How does a small protein grip a surface made largely of strands and loops, with little side chain to hold in places? This site on a peptidase inhibitor from Actinomycetes mixes glycine-rich backbone with scattered aromatic, aliphatic and charged groups. A binder has to cover the greasy parts while replacing the hydrogen bonds that the polar parts make with water.

Target sequence: MLKRLIASTAVIATTALGTGLAVATPAAADPCPAGALCAYLYTDYRGDPGTVYGNNSNLLQYNKFNNAVSVSNSGTQCNVRIYSGLSRTGSSVNIPRGYGIGNLSGTAFYKNIASNHWC

Starting design, a 69-residue minibinder: MEFELEIDDDASDEELYEAFLELAKENGLDEDAAEFMLEIIKVLKPNGSVKFNIEHDGKTYDFVAKRKQ

In silico complex, binder last:
């Protein structure tokens, strides 16, 4: 019976409806400027982000990408792909506009966002 | 909102994507959300956990994905 189940809404307790008012303010205070890929030294997009625009072959030269714990895409055009190696090598993940990874520690990008490519 | 995704090692990519797409559609999200969930799972380390967020139409959806052995 332990057939591993496809993730479904079965583990969503009764919290599907947000508690409301507590979440309304975070969207208005997002520190990642429009058009940027942002990397943060803390979980959940906390702190002043490192910001980059356009495609970058070596993000490890920047402290906040070389030590990133969370990352967000405030791009206005398309998705951004981040890489764990320089010049678009290694593991990668595509991050759609407005999406983010609030804790990178389970991935190869923990303290290691090495390059990015938009679109 | 907050979701917990428990990922079965035996599930195929197609099975995972269909489940993610169904979850996304139930919440007013789209294929981008389902594809992101699938990409996240594929880069998770064994026994790893990752926290990610999806913003859509001014709403934030919080996810924790966990890979089981």
């Amino acid at each position: 019976m332990l057939k591993r189940l496809i993730a479904s809404t079965a583990v969503i307790a009764t919290t599907a409806l947000g508690t409301g008012l507590a979440v309304a303010t975070p969207a208005a205070a997002d520190p990642c400027p429009a058009g940027a890929l942002c990397a943060y030294l803390y979980t959940d997009y906390r702190g002043d982000p490192g910001t980059v625009y356009g495609n970058n072959s070596n993000l490890l030269q920047y402290n906040k990408f070389n030590n990133a714990v969370s990352v967000s895409n405030s791009g206005t055009q398309c998705n951004v792909r981040i890489y764990s190696g320089l010049s678009r090598t290694g593991s990668s993940v595509n991050i759609p506009r407005g999406y983010g990874i609030g804790n990178l520690s389970g991935t190869a990008f923990y303290k290691n966002i090495a390059s990015n490519h938009w679109c | 909102m907050e979701f917990e995704l428990e990922i079965d090692d035996d599930a195929s990519d197609e099975e995972l994507y269909e489940a993610f797409l169904e979850l996304a559609k139930e919440n007013g999200l789209d294929e981008d959300a389902a594809e992101f969930m699938l990409e996240i799972i594929k880069v998770l380390k064994p026994n790893g956990s990752v926290k990610f967020n999806i913003e859509h139409d001014g709403k934030t959806y919080d996810f924790v994905a966990k890979r089981k052995q």

All structures and binding effects here are computed rather than measured, so they may be mistaken. In the starting model, the binder's second strand pairs with target G100, G102 and N103, while its second helix lies over target N94 to P96. Residues belong to the binder unless marked as the target's.

## Round 1: V43N + N53P

What happens to binding when the binder carries V43N + N53P?

Prediction: It probably deteriorates. In the second helix, N43 keeps valine's contact with target F109 and adds a hydrogen bond to the target's S92 backbone. In the second strand, P53 loses hydrogen bonds to target Y45 and G100, and the pose shifts. Proline has no backbone NH for strand pairing, making it the likelier culprit, though neither edit is tested alone.

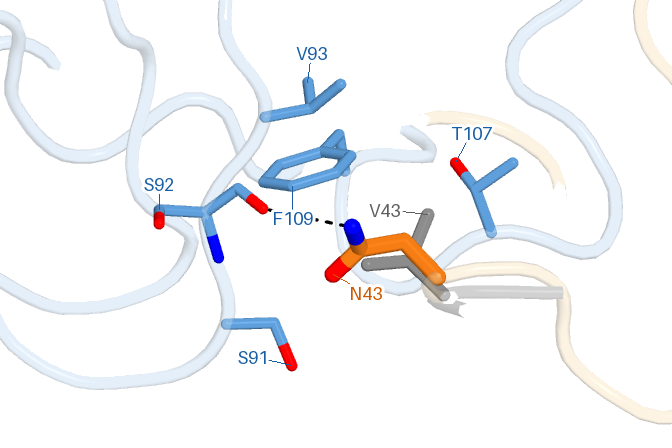
V43N near target S92 and F109, with the old side chain gray, the new one orange and target residues blue. Only one of the repeated predictions is pictured each time, with dashes for its possible hydrogen bonds; the discussion ignores those that don't recur across predictions.

## Round 2: A33L

Can A33L out-bind the running best, still the starting design?

Prediction: No, it falls short. This second-helix position hydrogen-bonds to target Y99 through its backbone either way. Leucine's bulk adds no contact, while the binder shifts and E55 leaves target G98.

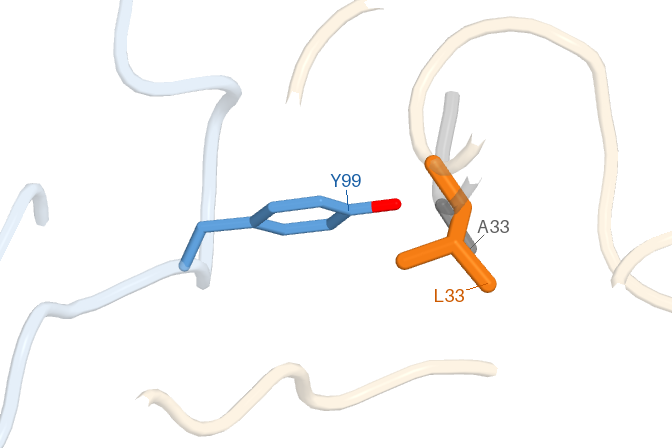
A33L beside target Y99.

## Round 3: E2N + N53H

Does binding rise after E2N + N53H?

Prediction: Yes, it rises, and both edits carry forward. H53 preserves the bonds to target Y45 and G100, adds one to the target's G98 backbone, and rests against target Y99 and G100. In the first strand, N2 grazes target I6 to S8, where glutamate had no steady partner. The pose shifts, taking I40 off target I101. Histidine's ability to both pack and hydrogen-bond plausibly helps, but the credit cannot be divided.

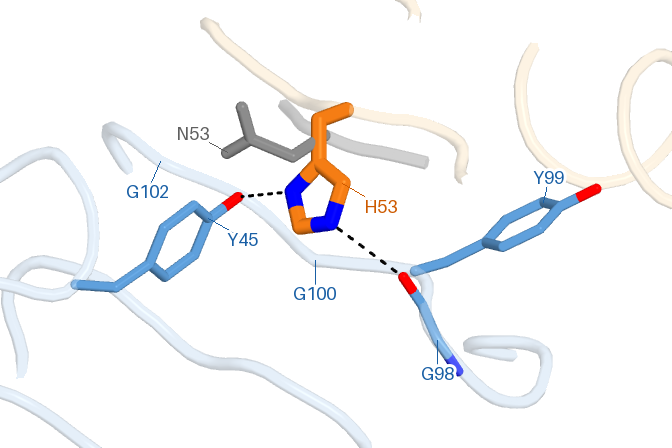
N53H among target Y45, G98, Y99 and G100.

## Round 4: F20R

How does binding respond to F20R?

Prediction: It probably deteriorates sharply. Neither residue at this first-helix position touches the target steadily, so direct contacts do not explain the loss. The pose moves, perhaps because a charge disturbs the binder's own hydrophobic packing.

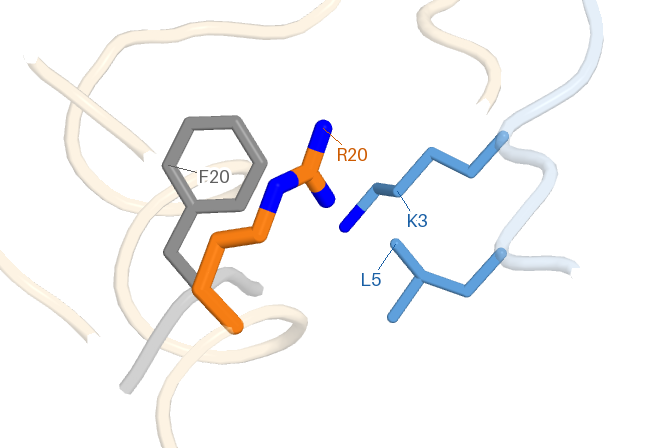
F20R with target K3 and L5.

## Round 5: V43Y

Can the V43Y variant beat the running best?

Prediction: No, it falls short. Tyrosine gives up valine's contact with target F109 to lie against target S91 and S92, hydrogen-bonding to the latter's backbone. F36 and E39 also lose their packing against target N94. The ring may be too large for the spot valine fills.

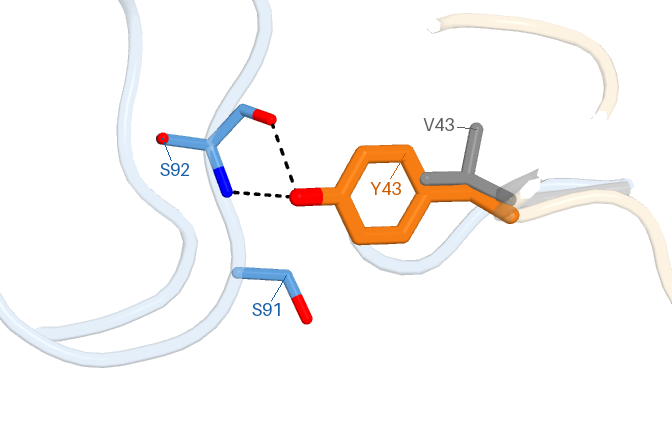
V43Y near target S91 and S92, with the old binder laid onto the new pose.

## Round 6: L5F + E39V

Does L5F + E39V raise binding?

Prediction: No, it falls steeply, and the binder cannot be placed reliably. In the running best, E39 on the second helix forms a salt bridge with target R81 and a hydrogen bond to the target's N94 backbone. Valine's side chain can do neither. L5 has no steady target contact beforehand, but enlarging this first-strand residue could also contribute.

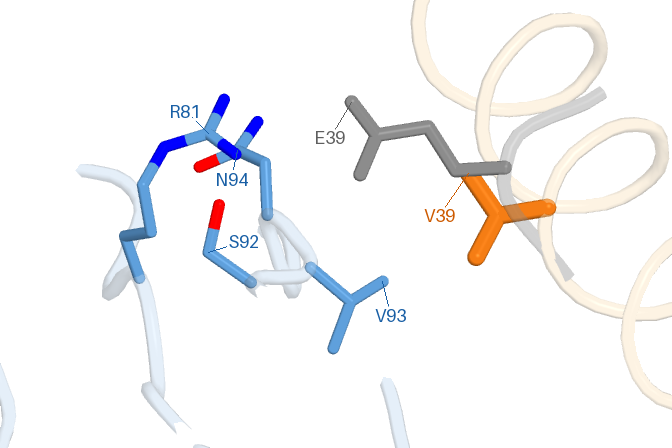
E39V near target R81 and N94.

## Round 7: F36L

What happens to binding with F36L?

Prediction: It probably deteriorates severely, leaving no trustworthy model of the complex. From the second helix, F36 spans target V93, N94, I95, P96 and Y99. Leucine is also hydrophobic, so this patch seems to need the breadth of a flat ring.

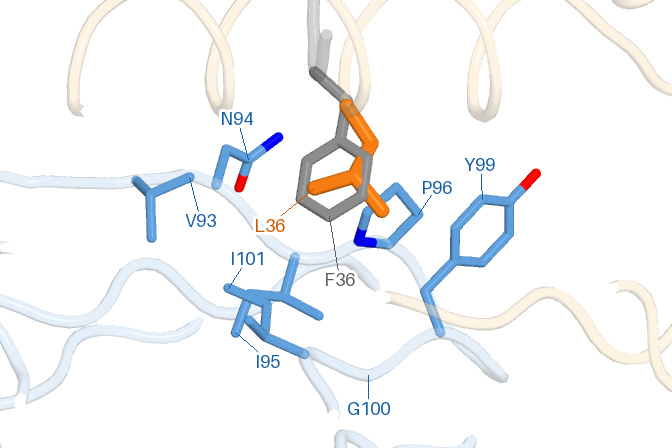
F36L against target V93 to P96 and Y99.

## Round 8: E6D

Can E6D out-bind the running best?

Prediction: No, it ties, and E6 stays. The shorter aspartate loses a salt bridge from the first strand to target R4, suggesting that this charge pair contributes little.

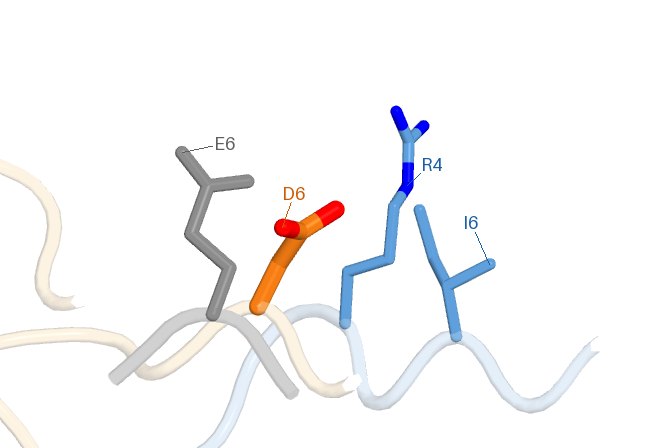
E6D near target R4 and I6.

## Round 9: E39T + H53P

Does binding rise after E39T + H53P?

Prediction: No, it falls a long way, and the binder's placement becomes uncertain. Threonine lacks the charge to pair with target R81, and proline cannot reproduce histidine's hydrogen bonding to target Y45, G98 and G100. Either loss could be responsible.

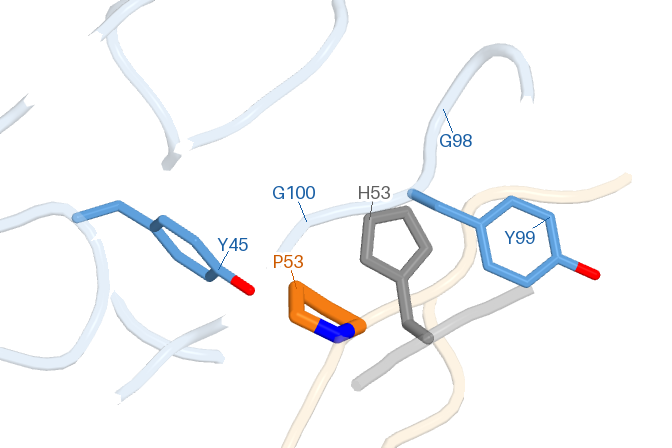
H53P beside target Y45 and G98 to G100.

## Round 10: V43I + F52Y

What does V43I + F52Y do to binding?

Prediction: Binding probably weakens. I43 keeps target F109 and adds target V93 and T107, while Y52 sits against target I101 as phenylalanine does. The binder shifts, gaining first-strand contacts but pulling L44 off target G106. The extra contacts bring no net benefit, and the cause is unclear.

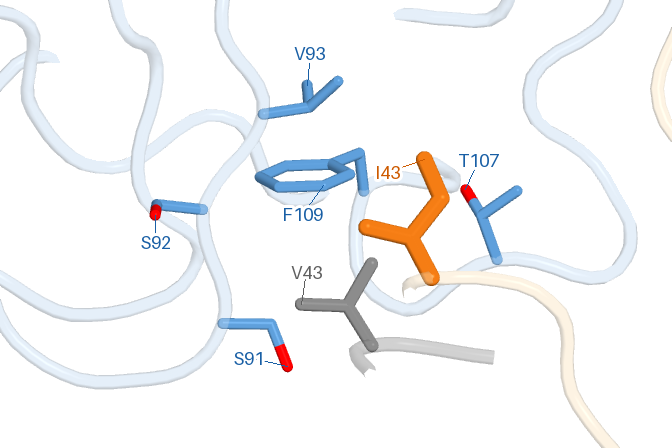
V43I among target V93, T107 and F109.

## Round 11: N2T

Can N2T outdo the running best?

Prediction: No, it ties, and N2 remains. Asparagine only brushes target I6 to S8, whereas T2 pairs with the backbone of target A16. That bond alone appears to make little difference.

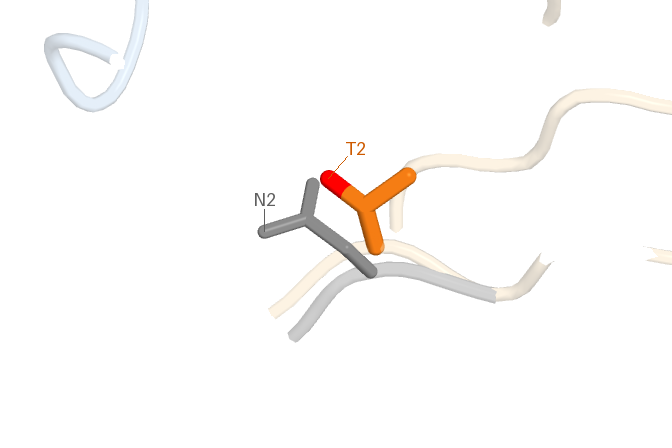
N2T with the old binder laid onto the new pose and no target residue close enough to draw.

## Round 12: F3T

Does binding increase with F3T?

Prediction: No, it falls. This first-strand position loses only a glancing contact with target I6, but the pose shifts and K51 loses its packing against target N103. The ring may matter mainly in supporting the binder's shape.

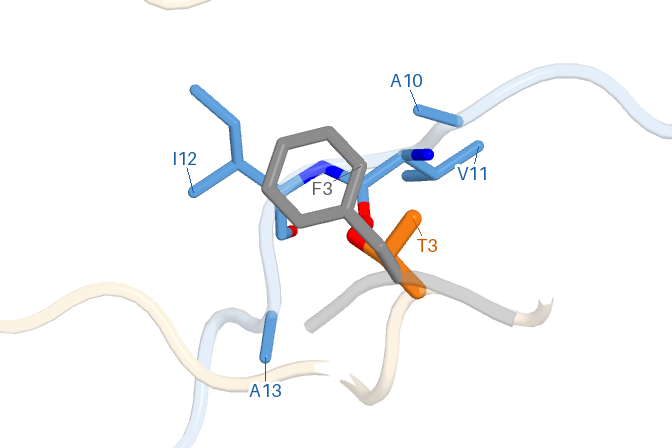
F3T near target A10 to A13, with the old binder laid onto the new pose.

## Round 13: D32K

What happens to binding when the binder carries D32K?

Prediction: It probably improves, and D32K joins the running best. Aspartate on the second helix scarcely reaches target P96 and Y99, while lysine settles against both, suggesting that its long hydrocarbon stem suits those rings. Elsewhere, A33 loses its bond to target Y99, and N2 gains a backbone bond with target A16.

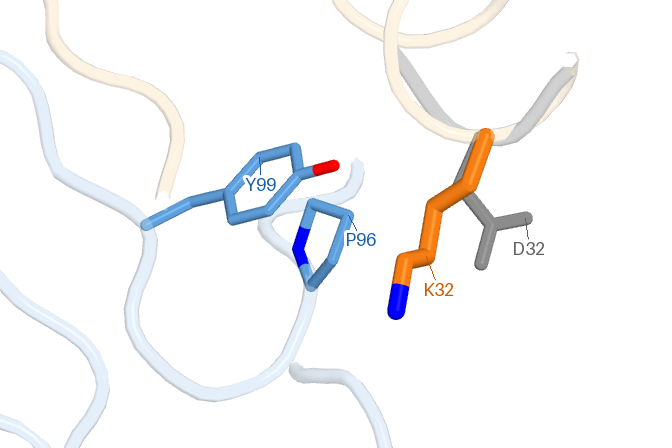
D32K beside target P96 and Y99, with the old binder laid onto the new pose.

## Round 14: S49T

Can S49T out-bind the running best?

Prediction: No, it draws level, so S49 stays. Both residues link the second strand to target G106 backbone to backbone, an interaction that needs no extra methyl group.

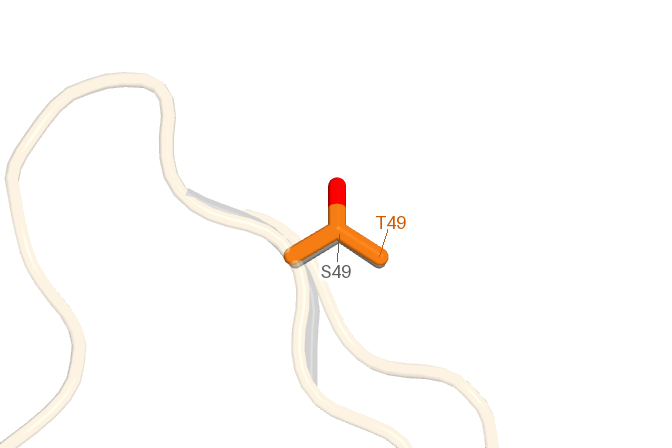
S49T, with no target residue close enough to draw.

## Round 15: I7T

Does binding rise after I7T?

Prediction: No, it drops. I7 makes a hydrophobic contact with target V11, whereas the smaller, more polar threonine just skims target K3. Its first-strand neighbours N2, E4 and L5 lose target A16, T14 and A13 respectively, so isoleucine may help keep these strands aligned.

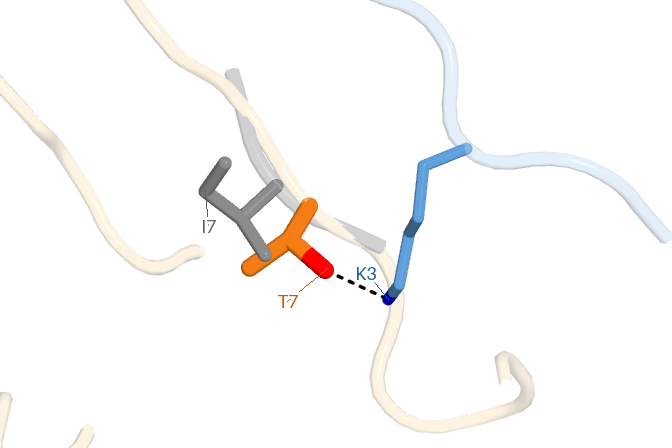
I7T near target K3, with the old binder laid onto the new pose.

## Round 16: V50T + E55S

How does binding change with V50T + E55S?

Prediction: It probably deteriorates. On the second strand, T50 trades packing against target T107 for a hydrogen bond to the target's N103 backbone. S55 stays against target G98 and adds a bond to its backbone. The pose shifts and the same first-strand contacts are lost as in round 15, possibly outweighing the new bonds.

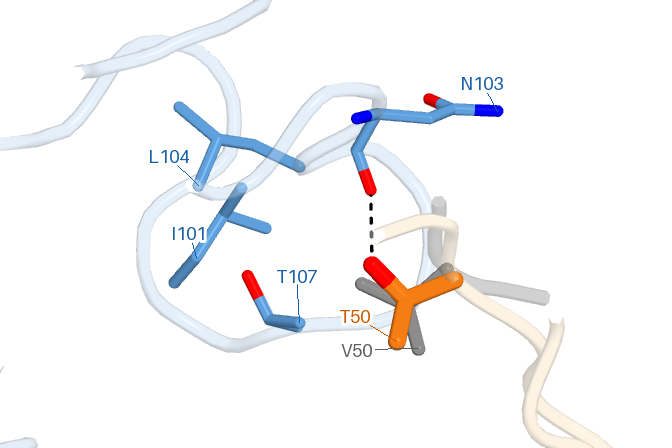
V50T near target N103 and T107.

## Round 17: I7F + E26W

Can I7F + E26W beat the running best?

Prediction: No, it falls short. F7 leaves target V11 and only grazes target K3 to L5, while W26 on the first helix loses glutamate's faint contact with target L5 and I6. The first strand again loses target A13, T14 and A16. This fits a preference for isoleucine's shape at position 7, although E26W may share the blame.

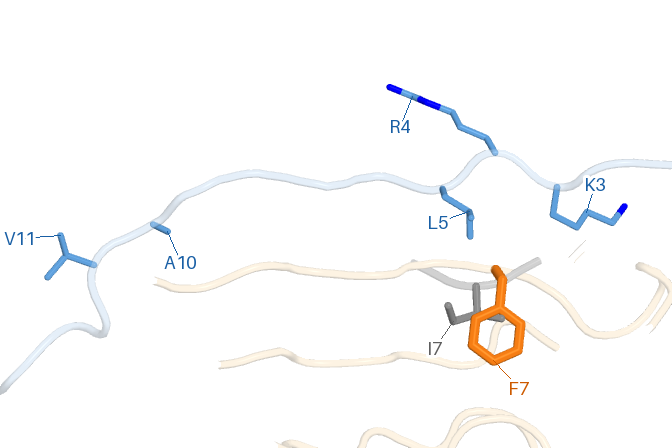
I7F with target K3 to L5, A10 and V11.

## What this target wants

The best design carries E2N + D32K + N53H and is predicted to bind far better than the start, with a confidently modelled interface.

Final sequence: MNFELEIDDDASDEELYEAFLELAKENGLDEKAAEFMLEIIKVLKPNGSVKFHIEHDGKTYDFVAKRKQ

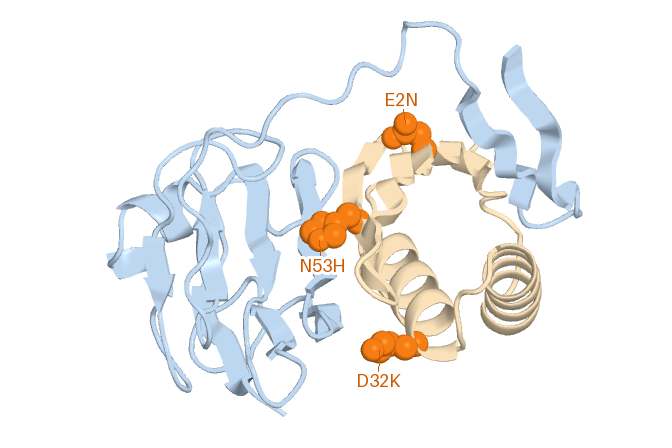
The final complex, with the target pale blue, the binder pale orange and side chains that differ from the start as orange spheres.

The predictions favor a second helix with a broad aromatic F36 over target V93 to P96, and a long K32 against target P96 and Y99. They also favor a compact V43 by target F109 and an acidic E39 facing target R81, though E39 is only ever replaced alongside another edit.

On the second strand, they favor intact backbone pairing and a ring that can hydrogen-bond at position 53, as histidine does beside target Y45. The first strand pairs with the target's A10 to A16 stretch in the final model, with a branched, hydrophobic I7 against target V11. Contacts in that region vary between models and deserve more caution.

Conservative swaps at positions 2, 6 and 49 look neutral. The predictions argue against proline at 53, extra bulk at 33 or 43, and polar replacements for F3, I7 or F20, even where the original side chain seems to have little contact with the target.